A two-helix minibinder against a Chryseobacterium beta-propeller

A tyrosine sits on one of the strands that form this site, with hydrophobic side chains nearby and lysines and arginines around the edges. It belongs to a YVTN family beta-propeller repeat protein from Chryseobacterium, our target. Every structure and binding effect described here is computed, and nothing has been measured.

Target sequence: MLQPTVPPTGVLLPNAKPHWDWVQTLVEVGKGAEGFDVSKNGKELWTARPDGHIIVVDLEKRKIKNDIDAKVLGLHRLKFTPDGKSVCIVSVKTGELLFYDAKTRKEIKKINAGQGAAMYMDEEKDRLFLACTPNNSVSVIDLSKMEVVRKLDIGGRPDGITMAVVR

Starting binder sequence: SPKFPKLKVKFESSESGASSELDRKVLRFLQRLLKLLREDDGEDDEEELKILRKMIREFEKDRRRYNRVVEVEPEPGDDDHD

The predicted pose of the binder on its target:
């Protein structure tokens, strides 16, 4: 049951308060899109597809507003930066982390961050933590510099975990 | 036409709506990393442990967002809608 439904507006009983029920609208964003985030003002939903397309949905009009070909395969999860001005998008295939301008929709920067599948935005220190499961590592990104500044790496070492500063 | 109903936007993945094998691998990795940091000499690891716990919580929150409805409130300034 995935089709949009419109609740009946119906006849209100005497003395019943009117209420608004949910109106469910299906917006088709394409095959494989899984991660999404919503802009800070609540008006846009951004998602990305494995074929490299970033889709922006207008939540008020309930339709696609932009379709951006990032030309990077394997796009997966994404999140707005804490200030809401940028969107960070990971490629699980290439290990790239893309930074897009939320207003202009243009790529700001693309860095090699590791094949990240899970993202955590540390708003207090303006950092992004990226769990790079295929690389057995967690990358730490400084959002003001848009650089990887640290990695926690547990793979390929007999003695366990290694923390390193990476440039 | 209805003027300002609460909006639900259903986001549907073509592959799975609950959890995928990748999601399970990510959780296992993060939990293993958390265990290893606890068992290491443990000194001054509190910041990393705190971050890993937050990463796990945020990842679980993201998984729950699958099929989640996004509520959008009407914009101010339309006096005909209550």
């Amino acid at each position: 049951m995935l089709q949009p439904t419109v609740p009946p507006t119906g006849v209100l009983l005497p003395n019943a308060k009117p209420h608004w029920d949910w109106v469910q609208t299906l917006v088709e964003v394409g095959k494989g899109a899984e991660g999404f985030d919503v802009s800070k003002n609540g008006k846009e939903l951004w998602t990305a597809r494995p074929d490299g397309h970033i889709i922006v949905v207008d939540l008020e009009k309930r339709k696609i507003k932009n379709d951006i070909d990032a030309k990077v395969l394997g796009l997966h999860r994404l999140k707005f930066t804490p200030d809401g001005k940028s969107v960070c998008i990971v490629s699980v295939k290439t290990g790239e982390l893309l930074f897009y301008d939320a207003k202009t929709r243009k790529e700001i920067k693309k860095i090699n961050a590791g094949q990240g599948a899970a993202m955590y935005m540390d708003e207090e220190k303006d950092r992004l933590f990226l769990a790079c499961t295929p690389n057995n590592s967690v990358s730490v990104i400084d959002l003001s510099k848009m650089e990887v500044v640290r990695k926690l790496d547990i793979g390929g070492r007999p003695d366990g975990i290694t923390m390193a500063v990476v440039r | 036409s209805p003027k300002f109903p609460k909006l639900k936007v259903k986001f549907e993945s073509s592959e799975s709506g609950a959890s995928s094998e990748l999601d399970r691998k990510v959780l296992r990795f993060l939990q293993r990393l958390l265990k290893l940091l606890r068992e290491d000499d443990g000194e001054d690891d509190e910041e990393e442990l705190k971050i890993l716990r937050k990463m796990i919580r945020e990842f679980e929150k993201d998984r729950r967002r699958y099929n989640r409805v996004v509520e959008v409130e009407p914009e101010p300034g339309d006096d005909d809608h209550d």

The binder has 82 residues, with two helices flanked by loops. At the start, its second helix lies across that tyrosine, the target's Tyr120, and its first reaches the target's Ile154. All substitutions are in the binder.

Trial 1 changes leucine 7 to isoleucine and leucine 22 to phenylalanine, with no predicted change in affinity. Ile7 only grazes the target's Leu59, where leucine packed, and Phe22 rests on the target's Ala117 as before. The starting design stays.

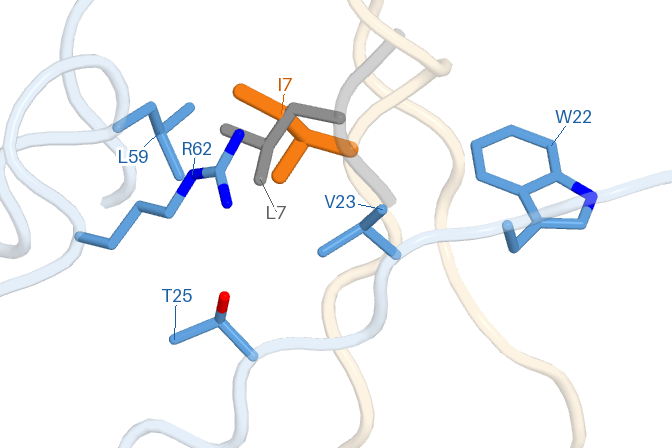
Leucine 7 to isoleucine near the target's Leu59 and Arg62, with the old side chain gray, the new one orange and target residues blue. Dashes in these pictures mark polar contacts in a single prediction; the discussion ignores those that don't recur across predictions.

Trial 2, lysine 6 to glutamate, leucine 36 to lysine and glutamate 47 to aspartate, ranks about level and is not kept. Position 6 lets go of the target's Trp22, Lys36 settles against its Ile154, and Asp47 preserves the salt bridges to its Lys125 and Arg127. Small gains and losses may cancel.

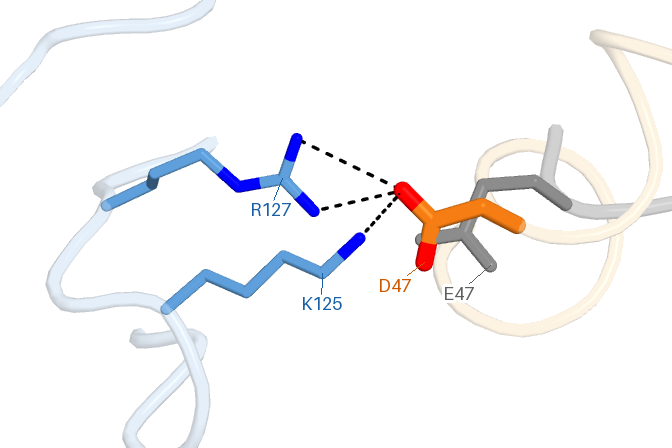
Glutamate 47 to aspartate beside the target's Lys125 and Arg127.

Trial 3, phenylalanine 11 to asparagine, serine 14 to threonine and isoleucine 51 to leucine, is expected to reduce affinity. The variant cannot be placed reliably. Phe11 had lain against target residues including Val29 and Phe36, and Ile51 against Tyr120 and Phe129, so disturbing either hydrophobic contact could be responsible.

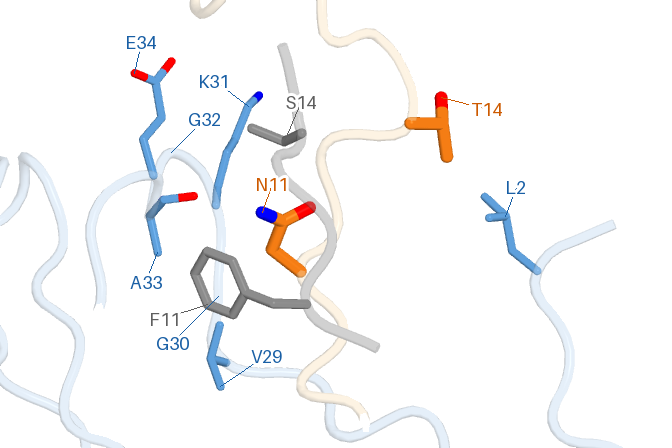
Phenylalanine 11 to asparagine and serine 14 to threonine, laid onto the earlier pose near the target's Val29, Ala33 and Glu34.

Trial 4, phenylalanine 29 to leucine and leucine 37 to tyrosine, gives a predicted gain. The smaller Leu29 keeps the target's Thr133 and Asn136 and picks up Ala131, while position 37 leaves the target's Ile161 to brush Leu152 and Asp153. The binder's Lys25 and Val26 also come into contact, suggesting that the first helix seats better. Both substitutions carry forward, their shares unresolved.

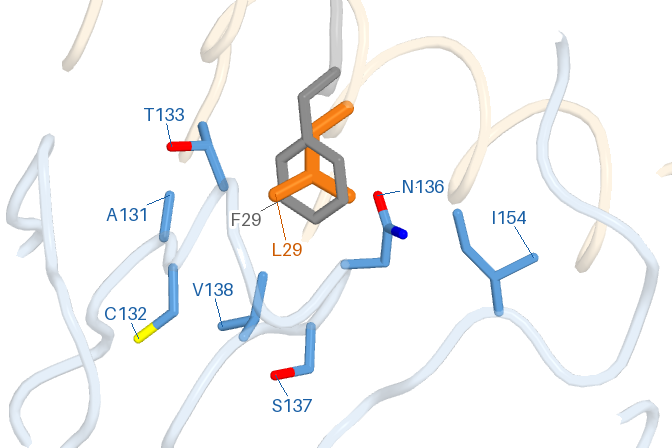
Phenylalanine 29 to leucine among the target's Ala131, Thr133, Asn136 and Ile154.

With valine 9 to lysine, glutamate 12 to threonine and leucine 36 to lysine, trial 5 is expected to be a stronger binder. Lys36 packs on the target's Ile154, as leucine did, and adds a hydrogen bond to the backbone of Asp153. Position 9 leaves the target's Leu59, and position 12 remains unengaged. The hydrogen bond, absent with this lysine in trial 2, is a plausible cause but is not isolated. This becomes the best design so far.

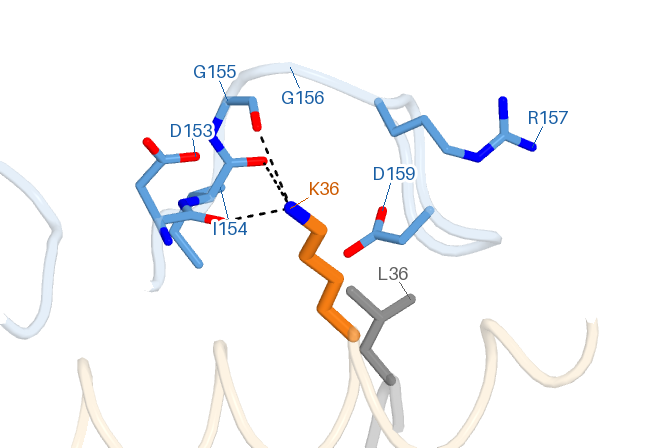
Leucine 36 to lysine beside the target's Asp153 and Ile154.

Trial 6 takes glutamate 47 to phenylalanine and tyrosine 66 to tryptophan, for a large predicted loss. Phe47 can lean on the target's Arg127 but cannot replace the salt bridges to it and Lys125. Trp66 gives up tyrosine's contacts with the target's Phe36 and Arg77, including a hydrogen bond. Either could be costly.

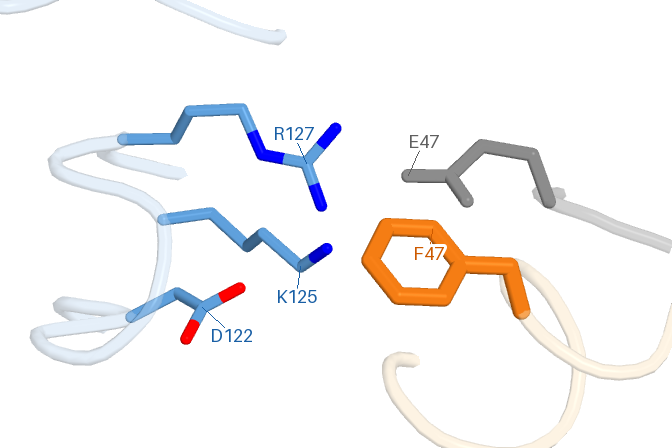
Glutamate 47 to phenylalanine near the target's Asp122, Lys125 and Arg127.

Trial 7, tyrosine 37 to phenylalanine and glutamate 48 to glutamine, ranks far lower. Phe37 still meets the target's Leu152, but neutral Gln48 loses the salt bridge to Arg150 and most of its hold on Leu152. The binder's Leu52 slips off that leucine too. The missing charge is the likelier cause, though the tyrosine hydroxyl may also matter.

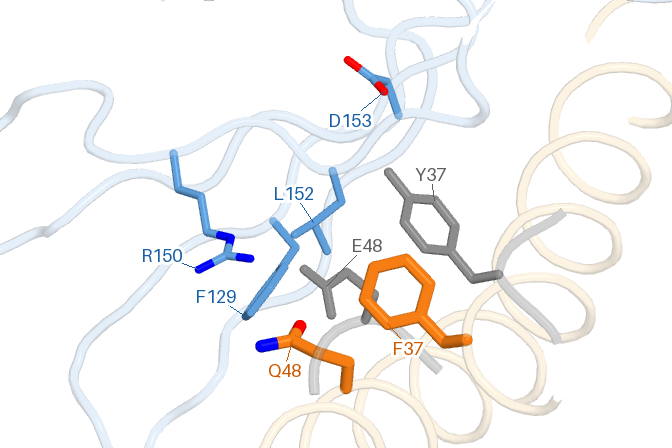
Glutamate 48 to glutamine and tyrosine 37 to phenylalanine around the target's Arg150 and Leu152.

Serine 14 to aspartate, glutamate 47 to phenylalanine and leucine 52 to methionine make trial 8 much less likely to bind, by the model. Asp14 gains a salt bridge to the target's Lys31, but Phe47 again forfeits its bridges, and Met52 only skims the target's Leu152, where leucine packed. The resemblance to trial 6 suggests that this basic edge needs an acidic partner.

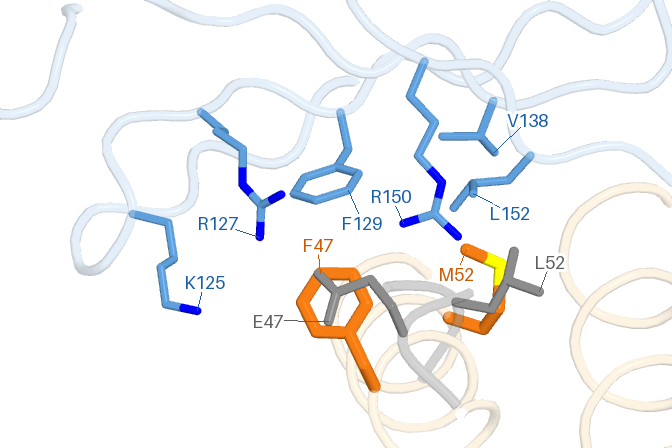
Glutamate 47 to phenylalanine and leucine 52 to methionine near the target's Lys125, Arg127 and Leu152.

Trial 9, lysine 54 to isoleucine and aspartate 62 to glutamate, is expected to enhance affinity. Ile54 keeps the contact with the target's Phe129 while dropping the salt bridge to Asp122, which therefore seems dispensable. The longer Glu62 retains its bridge to the target's Lys79 and now packs on Tyr120. Both plausibly suit these aromatic rings, and both enter the best design so far.

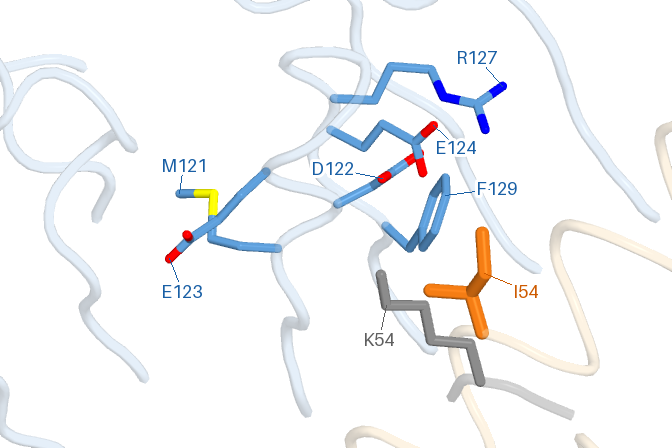
Lysine 54 to isoleucine beside the target's Asp122 and Phe129.

In trial 10, phenylalanine 4 to leucine and glutamate 47 to aspartate bring a predicted loss. Position 4 makes no lasting contact either way. Asp47 still bridges to the target's Arg127 and adds a bridge to Arg150, but the binder's Ile51 leaves the target's Leu152. The shorter acid may disturb packing in this pose, although it appeared tolerated in trial 2.

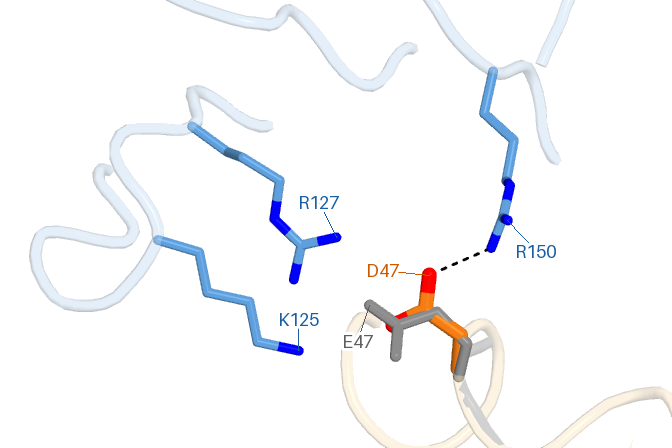
Glutamate 47 to aspartate near the target's Arg127 and Arg150.

Trial 11, leucine 7 to phenylalanine, glutamate 15 to glutamine and glutamate 48 to aspartate, is expected to be a weaker binder. Positions 7 and 15 stay unengaged, and Asp48 keeps glutamate's contacts with the target's Arg150 and Leu152, so local contacts explain little. The pose moves, however, taking the binder's Val26 off the target's Tyr120 and Leu29 off its Ile154.

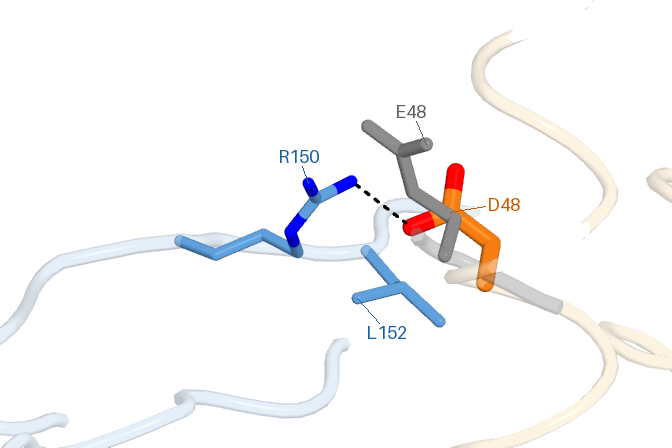
Glutamate 48 to aspartate beside the target's Arg150 and Leu152.

Trial 12 pairs leucine 7 to phenylalanine with valine 26 to aspartate and ranks lower. Phe7 reaches the target's Leu59. Asp26 hydrogen bonds to the target's Thr133 but loses valine's contact with Tyr120, and the binder's Leu29 leaves the target's Ala131. A charge probably fits poorly in this largely nonpolar patch.

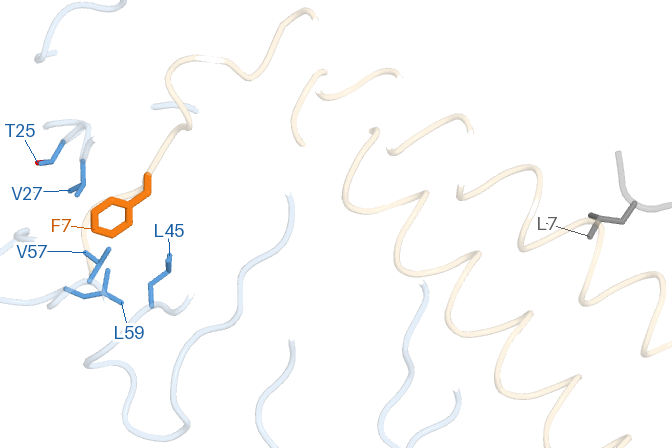
Leucine 7 to phenylalanine near the target's Leu45 and Leu59, with the old binder laid onto the new pose.

Lysine 3 to alanine and glutamate 15 to glutamine, in trial 13, leave predicted affinity about the same. Neither position held the target before, and now Gln15 merely grazes its Phe36. Neither substitution is kept.

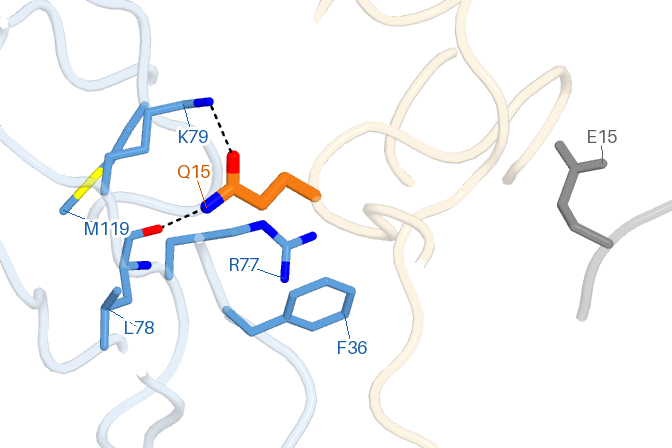
Glutamate 15 to glutamine near the target's Phe36 and Arg77, with the old binder laid onto the new pose.

Trial 14, leucine 29 to proline, lysine 36 to arginine and glutamate 62 to lysine, is expected to reduce affinity sharply. No reliable pose emerges, so the reasons are inferred. Proline may break the first helix where leucine packed, Lys62 puts a positive charge where glutamate paired with the target's Lys79, and Arg36 might miss the hydrogen bond to its Asp153.

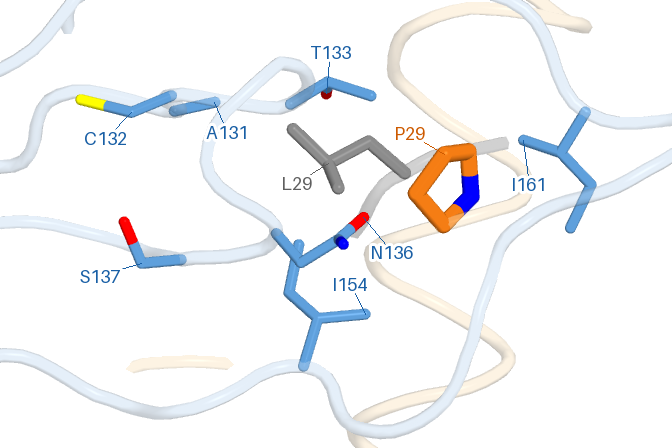
Leucine 29 to proline near the target's Ala131, Thr133 and Ile154.

Trial 15, leucine 7 to phenylalanine, glutamate 15 to glutamine and serine 19 to glutamate, ranks about level and is set aside. At these previously unengaged positions, Phe7 meets the target's Leu59, Gln15 brushes its Glu34, and Glu19 brings a like charge near that same glutamate. Since Phe7 and Gln15 are tolerated here, the aspartates become the likelier causes in trials 11 and 12.

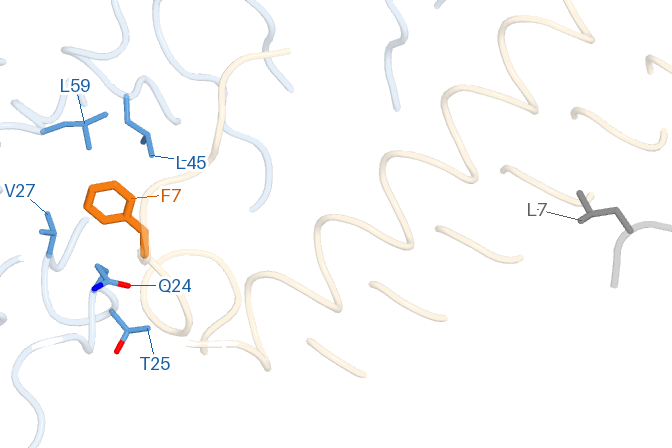
Leucine 7 to phenylalanine near the target's Val27 and Leu59, with the old binder laid onto the new pose.

Trial 16, tyrosine 37 to glutamine and isoleucine 51 to methionine, produces a large predicted loss. Gln37 scarcely reaches the target's Leu152, where tyrosine packed. Met51 keeps the target's Phe129 but trades Val140 and Leu152 for Tyr120 and Asp122, and the binder's Ile54 comes off Phe129. Both substitutions loosen the cover on Leu152, which may explain the drop.

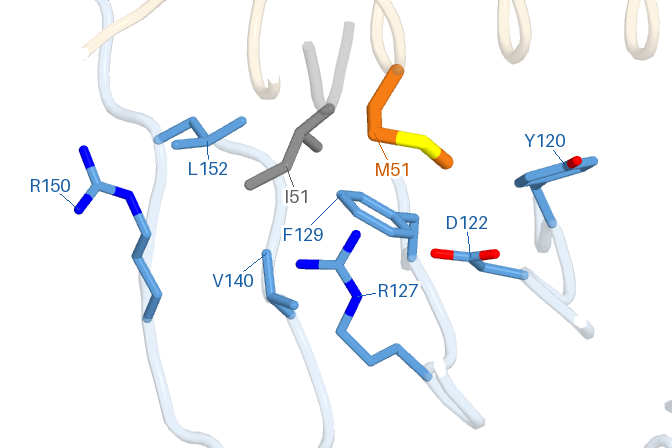
Isoleucine 51 to methionine among the target's Tyr120, Phe129, Val140 and Leu152.

The best design overall comes from trial 9 and combines the substitutions of trials 4, 5 and 9. It ranks far higher than the start, with a confidently predicted interface.

Final binder sequence: SPKFPKLKKKFTSSESGASSELDRKVLRLLQRLLKKYREDDGEDDEEELKILRIMIREFEKERRRYNRVVEVEPEPGDDDHD

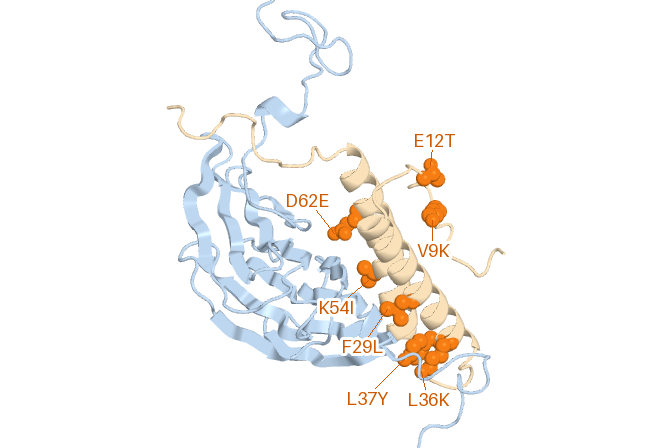
The final complex, with the target pale blue, the binder pale orange and side chains that differ from the start as orange spheres.

The predictions favor a binder that covers the target's Tyr120, Phe129, Ala131, Val138, Leu152 and Ile154 with two helices. The first supplies compact hydrophobic side chains at Val26, Leu29 and Leu33, an aromatic at Tyr37, and Lys36 to reach the backbone of the target's Asp153. The second supplies nonpolar Ile51, Leu52, Ile54, Met55 and Phe59. Around this core, the binder's glutamates at 47, 48 and 62 pair with the target's Arg127, Arg150 and Lys79, respectively. The N-terminal loop makes no steady contact in the final model.

Because substitutions always came in groups, the cautions are inferences. The predictions argue against removing, reversing or shortening those acids, placing a charge at 26 or a proline at 29, and drawing positions 37, 51 or 52 away from the target's Leu152.